# Building a minibinder around a phenylalanine

Let us begin with a phenylalanine. It sits at the end of a helix in our target, NAD(P)H-dependent oxidoreductase subunit E from a Planctomycetota bacterium, and an 81-residue helical minibinder gathers side chains around it. Every structure and verdict we meet reflects how a prediction model sees the interface, and none comes from an experiment.

Target: MDMAQIDRLLEKHPQDNSALVAILQEVQRQEGYLGRKTLGGLSQKLKVPLSRLYGLATFYRSFSLVPTGRHRVHVCLGTACHVRGGQAVLNQLARLLGVPPGGTTSDRKFTVETVRCLGCCSIGPVVRVDQEVFGRVRQDKVSKILRNFA

Starting binder: SRVRRMYEEHFYPEDLRPFYRELKRQGITTRRQFERVMRKRLRERAPNFRILMRQHGITSFEEFMREFTSILWDEFLKENQ

That residue is target Phe59, with Thr58, Tyr60, Arg52 and Arg61 nearby. Mutations are always in the binder, and each variant is compared with the template, the best design so far.

## 1. Phe49→Ile/Leu52→Lys

In binder helix 3, Phe49 rests against target Thr58 and Phe59, and Leu52 against Thr58. Predicted affinity falls, so we keep the template. Neither replacement holds a steady contact, which suggests lost packing, though we cannot divide the blame.

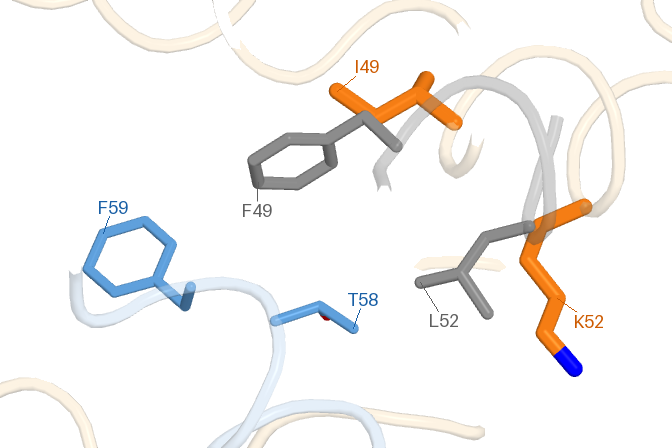
Phe49→Ile/Leu52→Lys by target Thr58 and Phe59, with old side chains gray, new ones orange and target residues blue. Dashes in these pictures mark polar contacts in a single prediction; the text counts only contacts that most of the models share.

## 2. Arg41→Leu

Arg41, in helix 3, touches target Phe59 and hydrogen-bonds to its backbone, but lies near the similarly charged target Arg61. The mutation is predicted to be harmless, and the template stays. Leucine keeps only the packing; perhaps losing the repulsion offsets losing the bond.

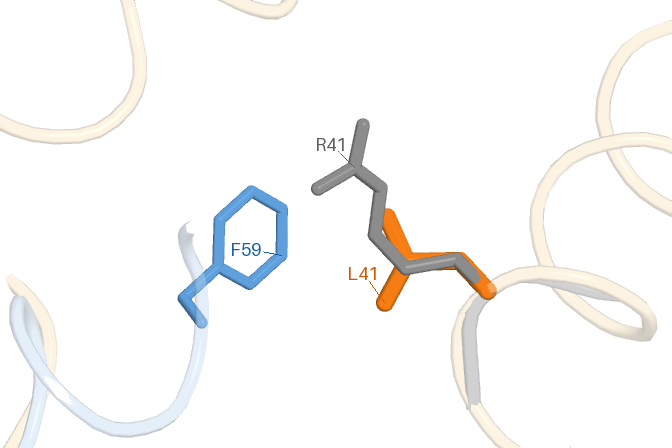
Arg41→Leu beside target Phe59, with the old binder overlaid on the new pose.

## 3. Asp15→Phe/Phe49→Tyr

Asp15, in helix 2, forms a salt bridge with target Arg52, touches Leu56 and bonds through its backbone to Tyr60. Binder Phe49 meets target Thr58 and Phe59. This variant scores below the template. Phe15 lies against target Gly55 and Leu56 but cannot pair with a charge, and Tyr49 leaves target Phe59. Either loss could be responsible.

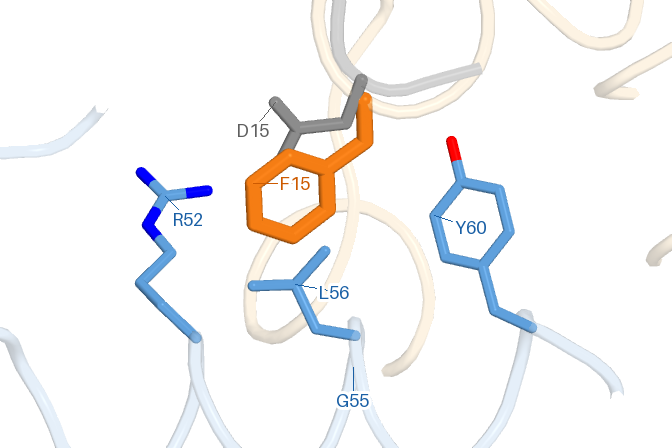
Asp15→Phe among target Arg52, Gly55, Leu56 and Tyr60, with the old binder overlaid.

## 4. Tyr12→Ser/Asp15→Gln

Both original residues engage target Arg52, loop residue Tyr12 by packing and Asp15 by charge. The pair is predicted to impair binding. Serine only grazes the arginine, and glutamine bonds to its backbone, probably a poor substitute for holding the charged side chain.

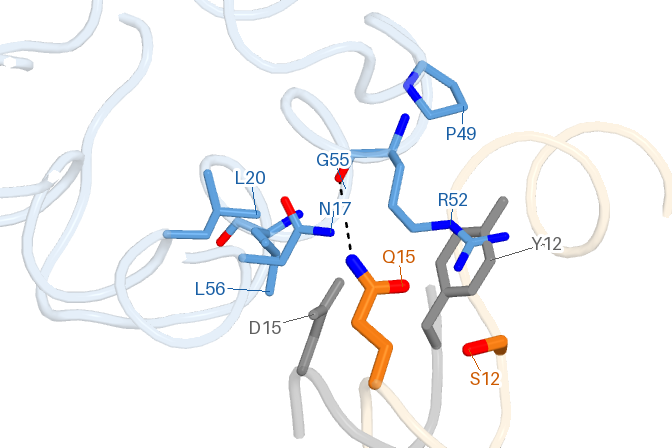
Tyr12→Ser/Asp15→Gln near target Pro49, Arg52, Gly55 and Leu56.

## 5. Arg43→Glu

Arg43, in helix 3, sits near another positive charge, target Arg116. Predicted affinity hardly moves, and we retain arginine. Glutamate finds no lasting partner, so this position seems peripheral.

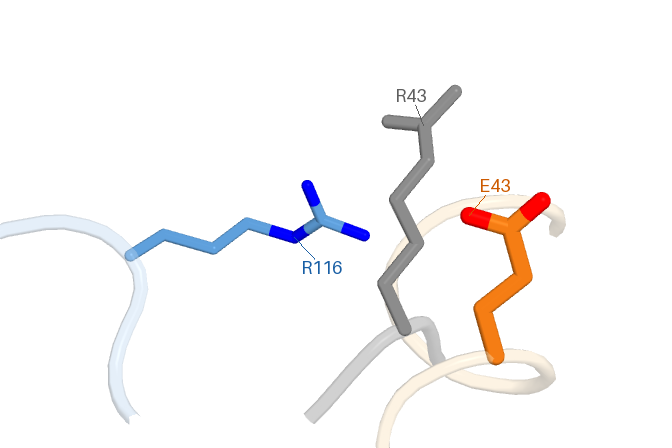
Arg43→Glu and target Arg116.

## 6. Phe19→Asn

From helix 2, Phe19 presses against the rings of target Phe59 and Tyr60. The predicted effect is strongly negative. The binder can no longer be placed reliably, so we can only infer that a small polar amide cannot replace the aromatic packing.

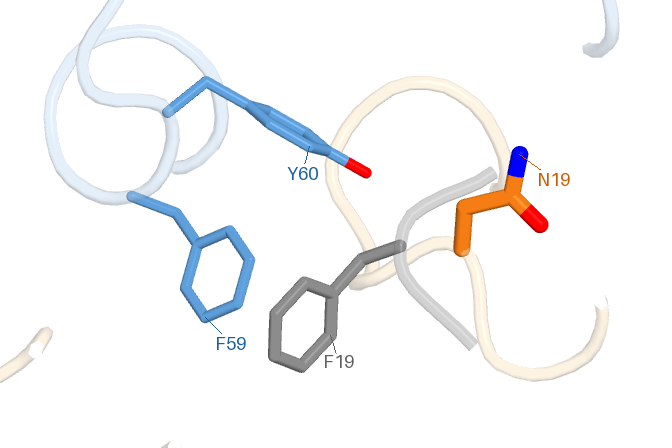
Phe19→Asn by target Phe59 and Tyr60, with the variant overlaid on the earlier pose.

## 7. Lys40→Arg/Arg45→Tyr

In helix 3, Lys40 has no regular partner, while Arg45 touches target Arg61 and bonds to the backbone of Ala57, Thr58 and Phe63. The variant scores about level with the template and is set aside. Arg40 stays unengaged, but Tyr45 lies against target Phe59 and Arg61, where ring packing may compensate for the missing bonds.

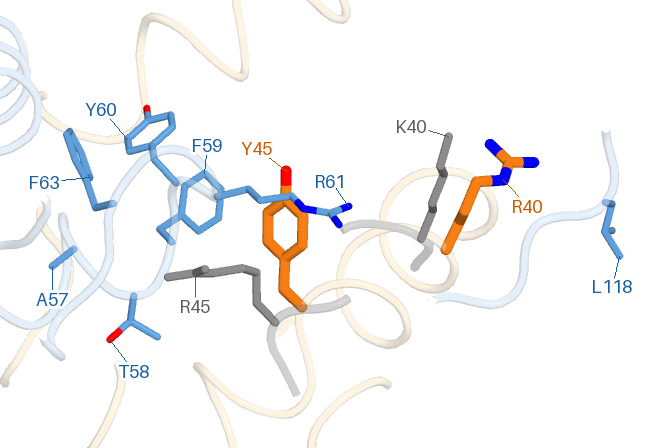
Lys40→Arg/Arg45→Tyr with target Ala57 through Arg61, and Phe63.

## 8. Leu16→Met/Arg41→Tyr

Leu16, in helix 2, touches target Phe59, as does Arg41, with its backbone bond and nearby like charge. Predicted affinity rises, and this becomes our template. Met16 still meets target Phe59. Tyr41 preserves the bond and packs against both Phe59 and Arg61, while binder Asn48 and Ile51 gain contacts with target Leu65. Unlike leucine, tyrosine removes the repulsion while keeping the bond. That is a plausible explanation, but methionine may contribute too.

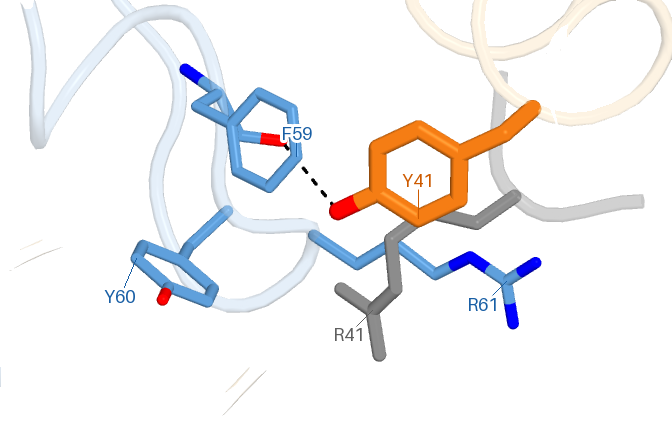
Arg41→Tyr beside target Phe59, Tyr60 and Arg61.

## 9. His10→Tyr/Phe49→Pro

His10, in helix 1, touches target Ser51 and bonds to its backbone; Phe49 covers target Thr58 and Phe59. Together the mutations are predicted to be very harmful. No trustworthy pose emerges. Proline probably disrupts helix 3 as well as removing a ring, although Tyr10 is not cleared.

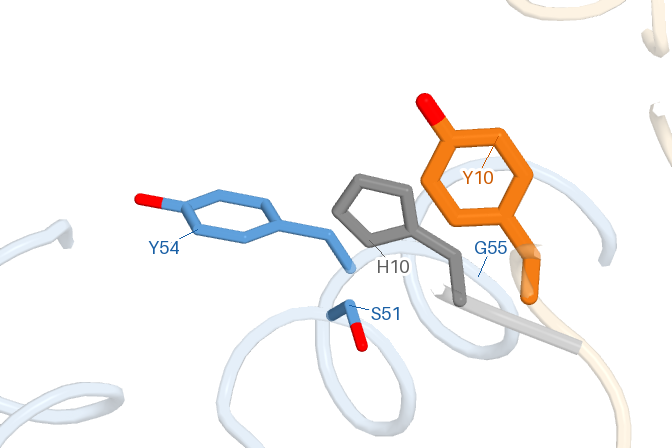
His10→Tyr near target Ser51, Tyr54 and Gly55.

## 10. Leu52→Tyr

In this template, binder Leu52 nestles against target Tyr54 and Thr58. Here predicted affinity falls. Tyrosine keeps only Thr58, and binder Asn48 and Phe49 lose contacts too, as though the larger ring unsettles its neighbors.

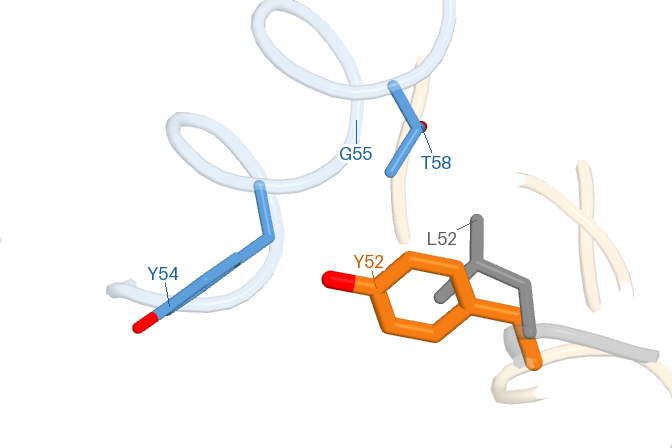
Leu52→Tyr by target Tyr54, Gly55 and Thr58, with the old binder overlaid.

## 11. Glu22→Asp

Glu22, in helix 2, has no persistent contact with the target. The predicted effect is neutral, and the template stands. Aspartate has none either, as we might expect from a shorter side chain of the same charge.

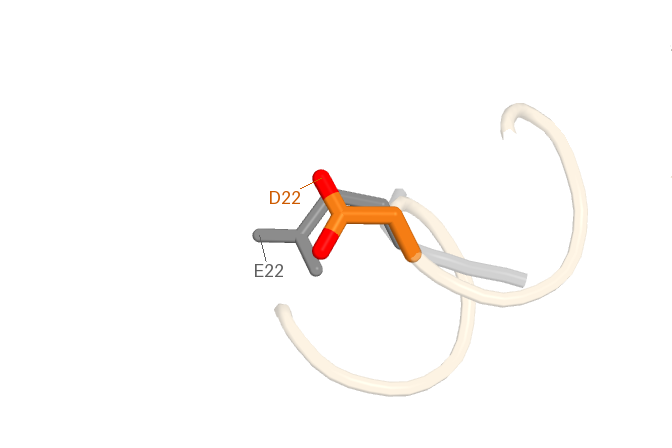
Glu22→Asp, with no target residue near enough to draw.

## 12. Phe11→Tyr

Phe11 reaches from the loop after helix 1 to target Gly55 and Phe59. The mutation is predicted to improve binding, and we carry it forward. The ring keeps both contacts and gains a hydrogen bond to target Thr58. The added hydroxyl likely supplies a polar anchor without sacrificing packing.

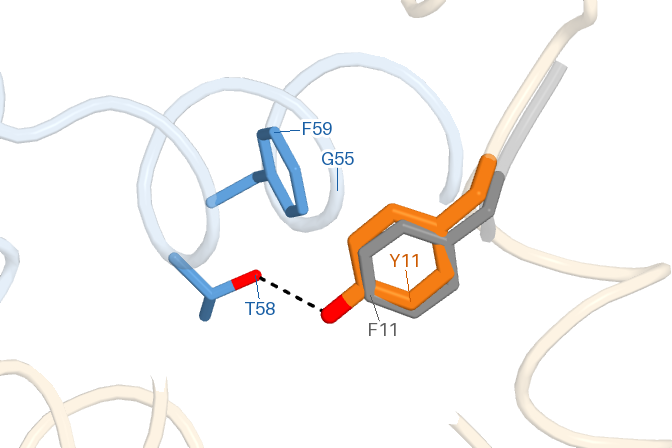
Phe11→Tyr with target Gly55, Thr58 and Phe59.

## 13. Tyr12→Gly

Next door, Tyr12 leans on target Arg52. Predicted affinity falls sharply. Glycine makes no stable contact, and besides removing the ring, it may loosen the loop that positions binder Tyr11.

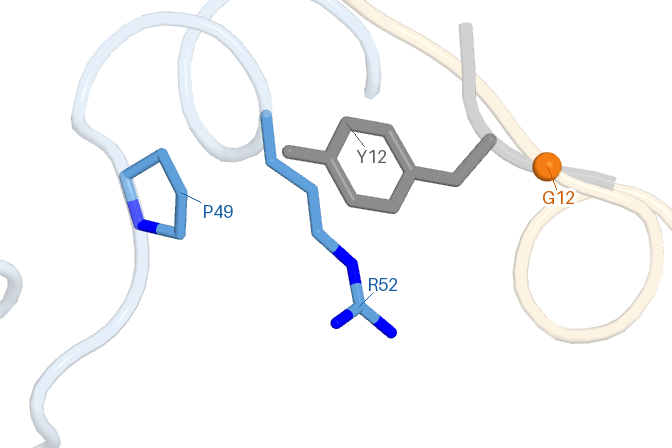
Tyr12→Gly near target Pro49 and Arg52.

## 14. Arg45→Val

Arg45 now bonds to the target backbone at Ala57, Thr58, Tyr60 and Phe63, and touches Arg61. The variant scores far below the template. The binder adopts a different pose, with valine against target Tyr60. Since tyrosine is tolerated in an earlier template, the likely trouble is that valine offers neither arginine's bonds nor a broad ring.

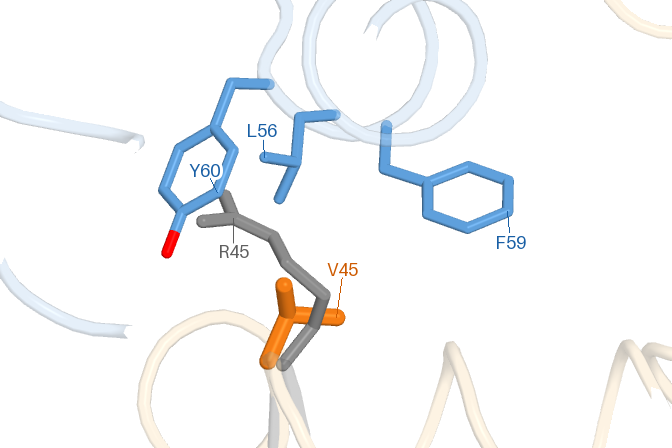
Arg45→Val by target Leu56, Phe59 and Tyr60, with the old binder overlaid.

## 15. Tyr11→His/Leu52→Val

Tyr11 covers target Gly55 and Phe59 and bonds to Thr58; binder Leu52 meets target Tyr54 and Thr58. The pair is predicted to impair binding severely. Valine keeps leucine's partners, but His11 turns to target Arg52, and binder Tyr12 moves over to target Gly55 and Thr58. We may suspect this loop rearrangement, although neither mutation is tested alone.

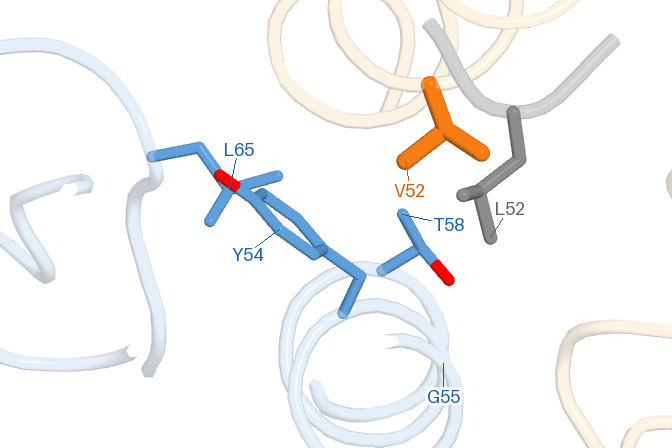
Leu52→Val among target Tyr54, Gly55, Thr58 and Leu65.

## 16. Glu14→Tyr/Phe49→Leu

Glu14, in helix 2, touches target Arg52 and forms a salt bridge with it, while Phe49 spans target Thr58 and Phe59. We see a large negative predicted effect. Tyr14 merely brushes target Ser18 and Arg52, and Leu49 reaches only target Thr58. The lost charge pair and the lost ring contact could both matter.

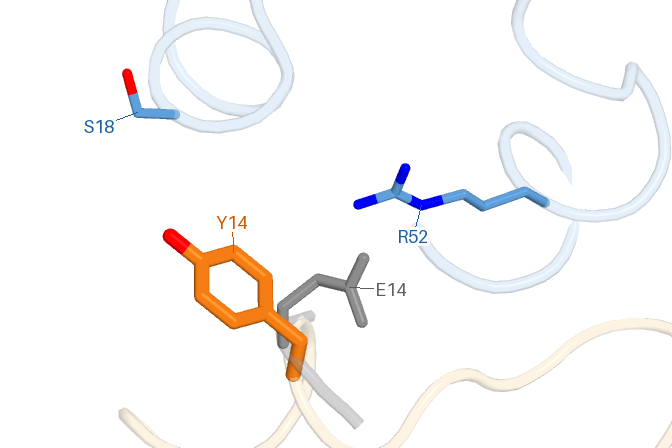
Glu14→Tyr near target Ser18 and Arg52.

## 17. Tyr11→Ser

This time Tyr11, the partner of target Gly55, Thr58 and Phe59, changes alone. Predicted affinity falls steeply. Serine shifts to target Arg52, binder Tyr12 again moves into the vacancy, and binder Glu14 loses its salt bridge. Apparently the loop needs a large ring at position 11 to stay in register.

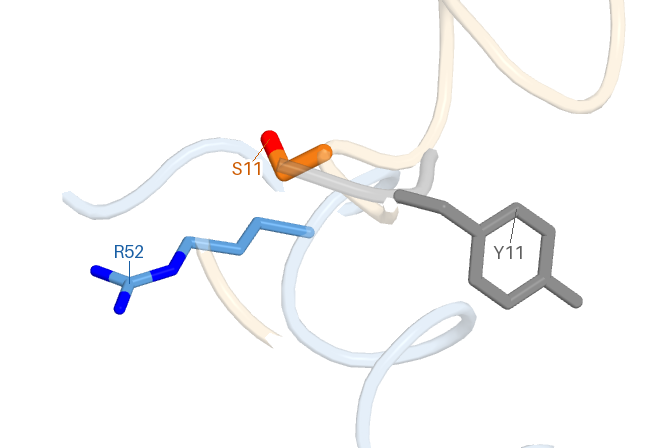
Tyr11→Ser beside target Arg52, with the old binder overlaid.

## 18. Met16→Gln/Arg45→Leu

Met16 touches target Phe59, and Arg45 bonds to the target backbone around it. This combination is predicted to be highly harmful. Glutamine keeps its contact, and leucine meets target Tyr60 and Arg61 without hydrogen bonds, while binder Tyr41 loses its packing. The missing bonds are a likely cause, though a polar amide beside target Phe59 may add to the cost.

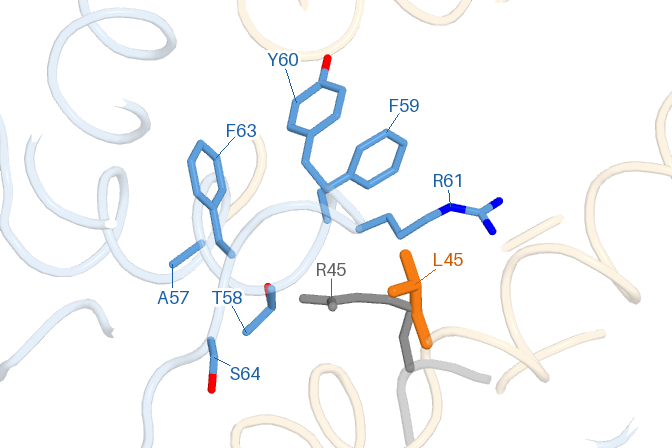
Arg45→Leu with target Ala57 through Arg61, Phe63 and Ser64.

## What this target wants

The best design is variant 12, carrying Phe11→Tyr/Leu16→Met/Arg41→Tyr. It scores far above the start, and its interface is predicted with confidence.

Final binder: SRVRRMYEEHYYPEDMRPFYRELKRQGITTRRQFERVMRKYLRERAPNFRILMRQHGITSFEEFMREFTSILWDEFLKENQ

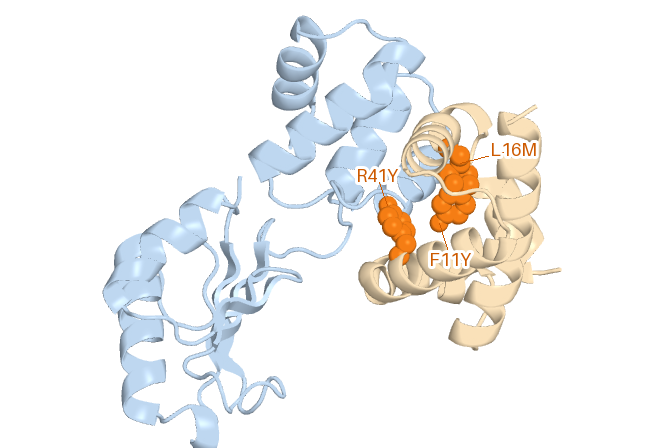
The final complex, with the target pale blue, the binder pale orange and side chains that differ from the start as orange spheres.

The predictions favor a largely aromatic pocket around target Phe59, lined by binder Phe19, Phe49, Met16, Phe68 and Leu72, the last two untested. At binder positions 11 and 41 they favor tyrosine, which both packs and hydrogen-bonds, although Tyr41 shares its credit with Met16. Position 45 suits an arginine reaching the target backbone, with tyrosine a possible alternative, and position 52 suits leucine. Target Arg52 appears best served by a ring at binder position 12 and acids at 14 and 15.

They disfavor shrinking the interface rings, giving up those acids, placing valine or leucine at 45, putting a bulky ring at 52, or introducing proline into helix 3, though several of these warnings rest on paired mutations. The modelled ideal encloses the target's phenylalanine, holds its Arg52, and adds hydrogen bonds where the packing can stay intact.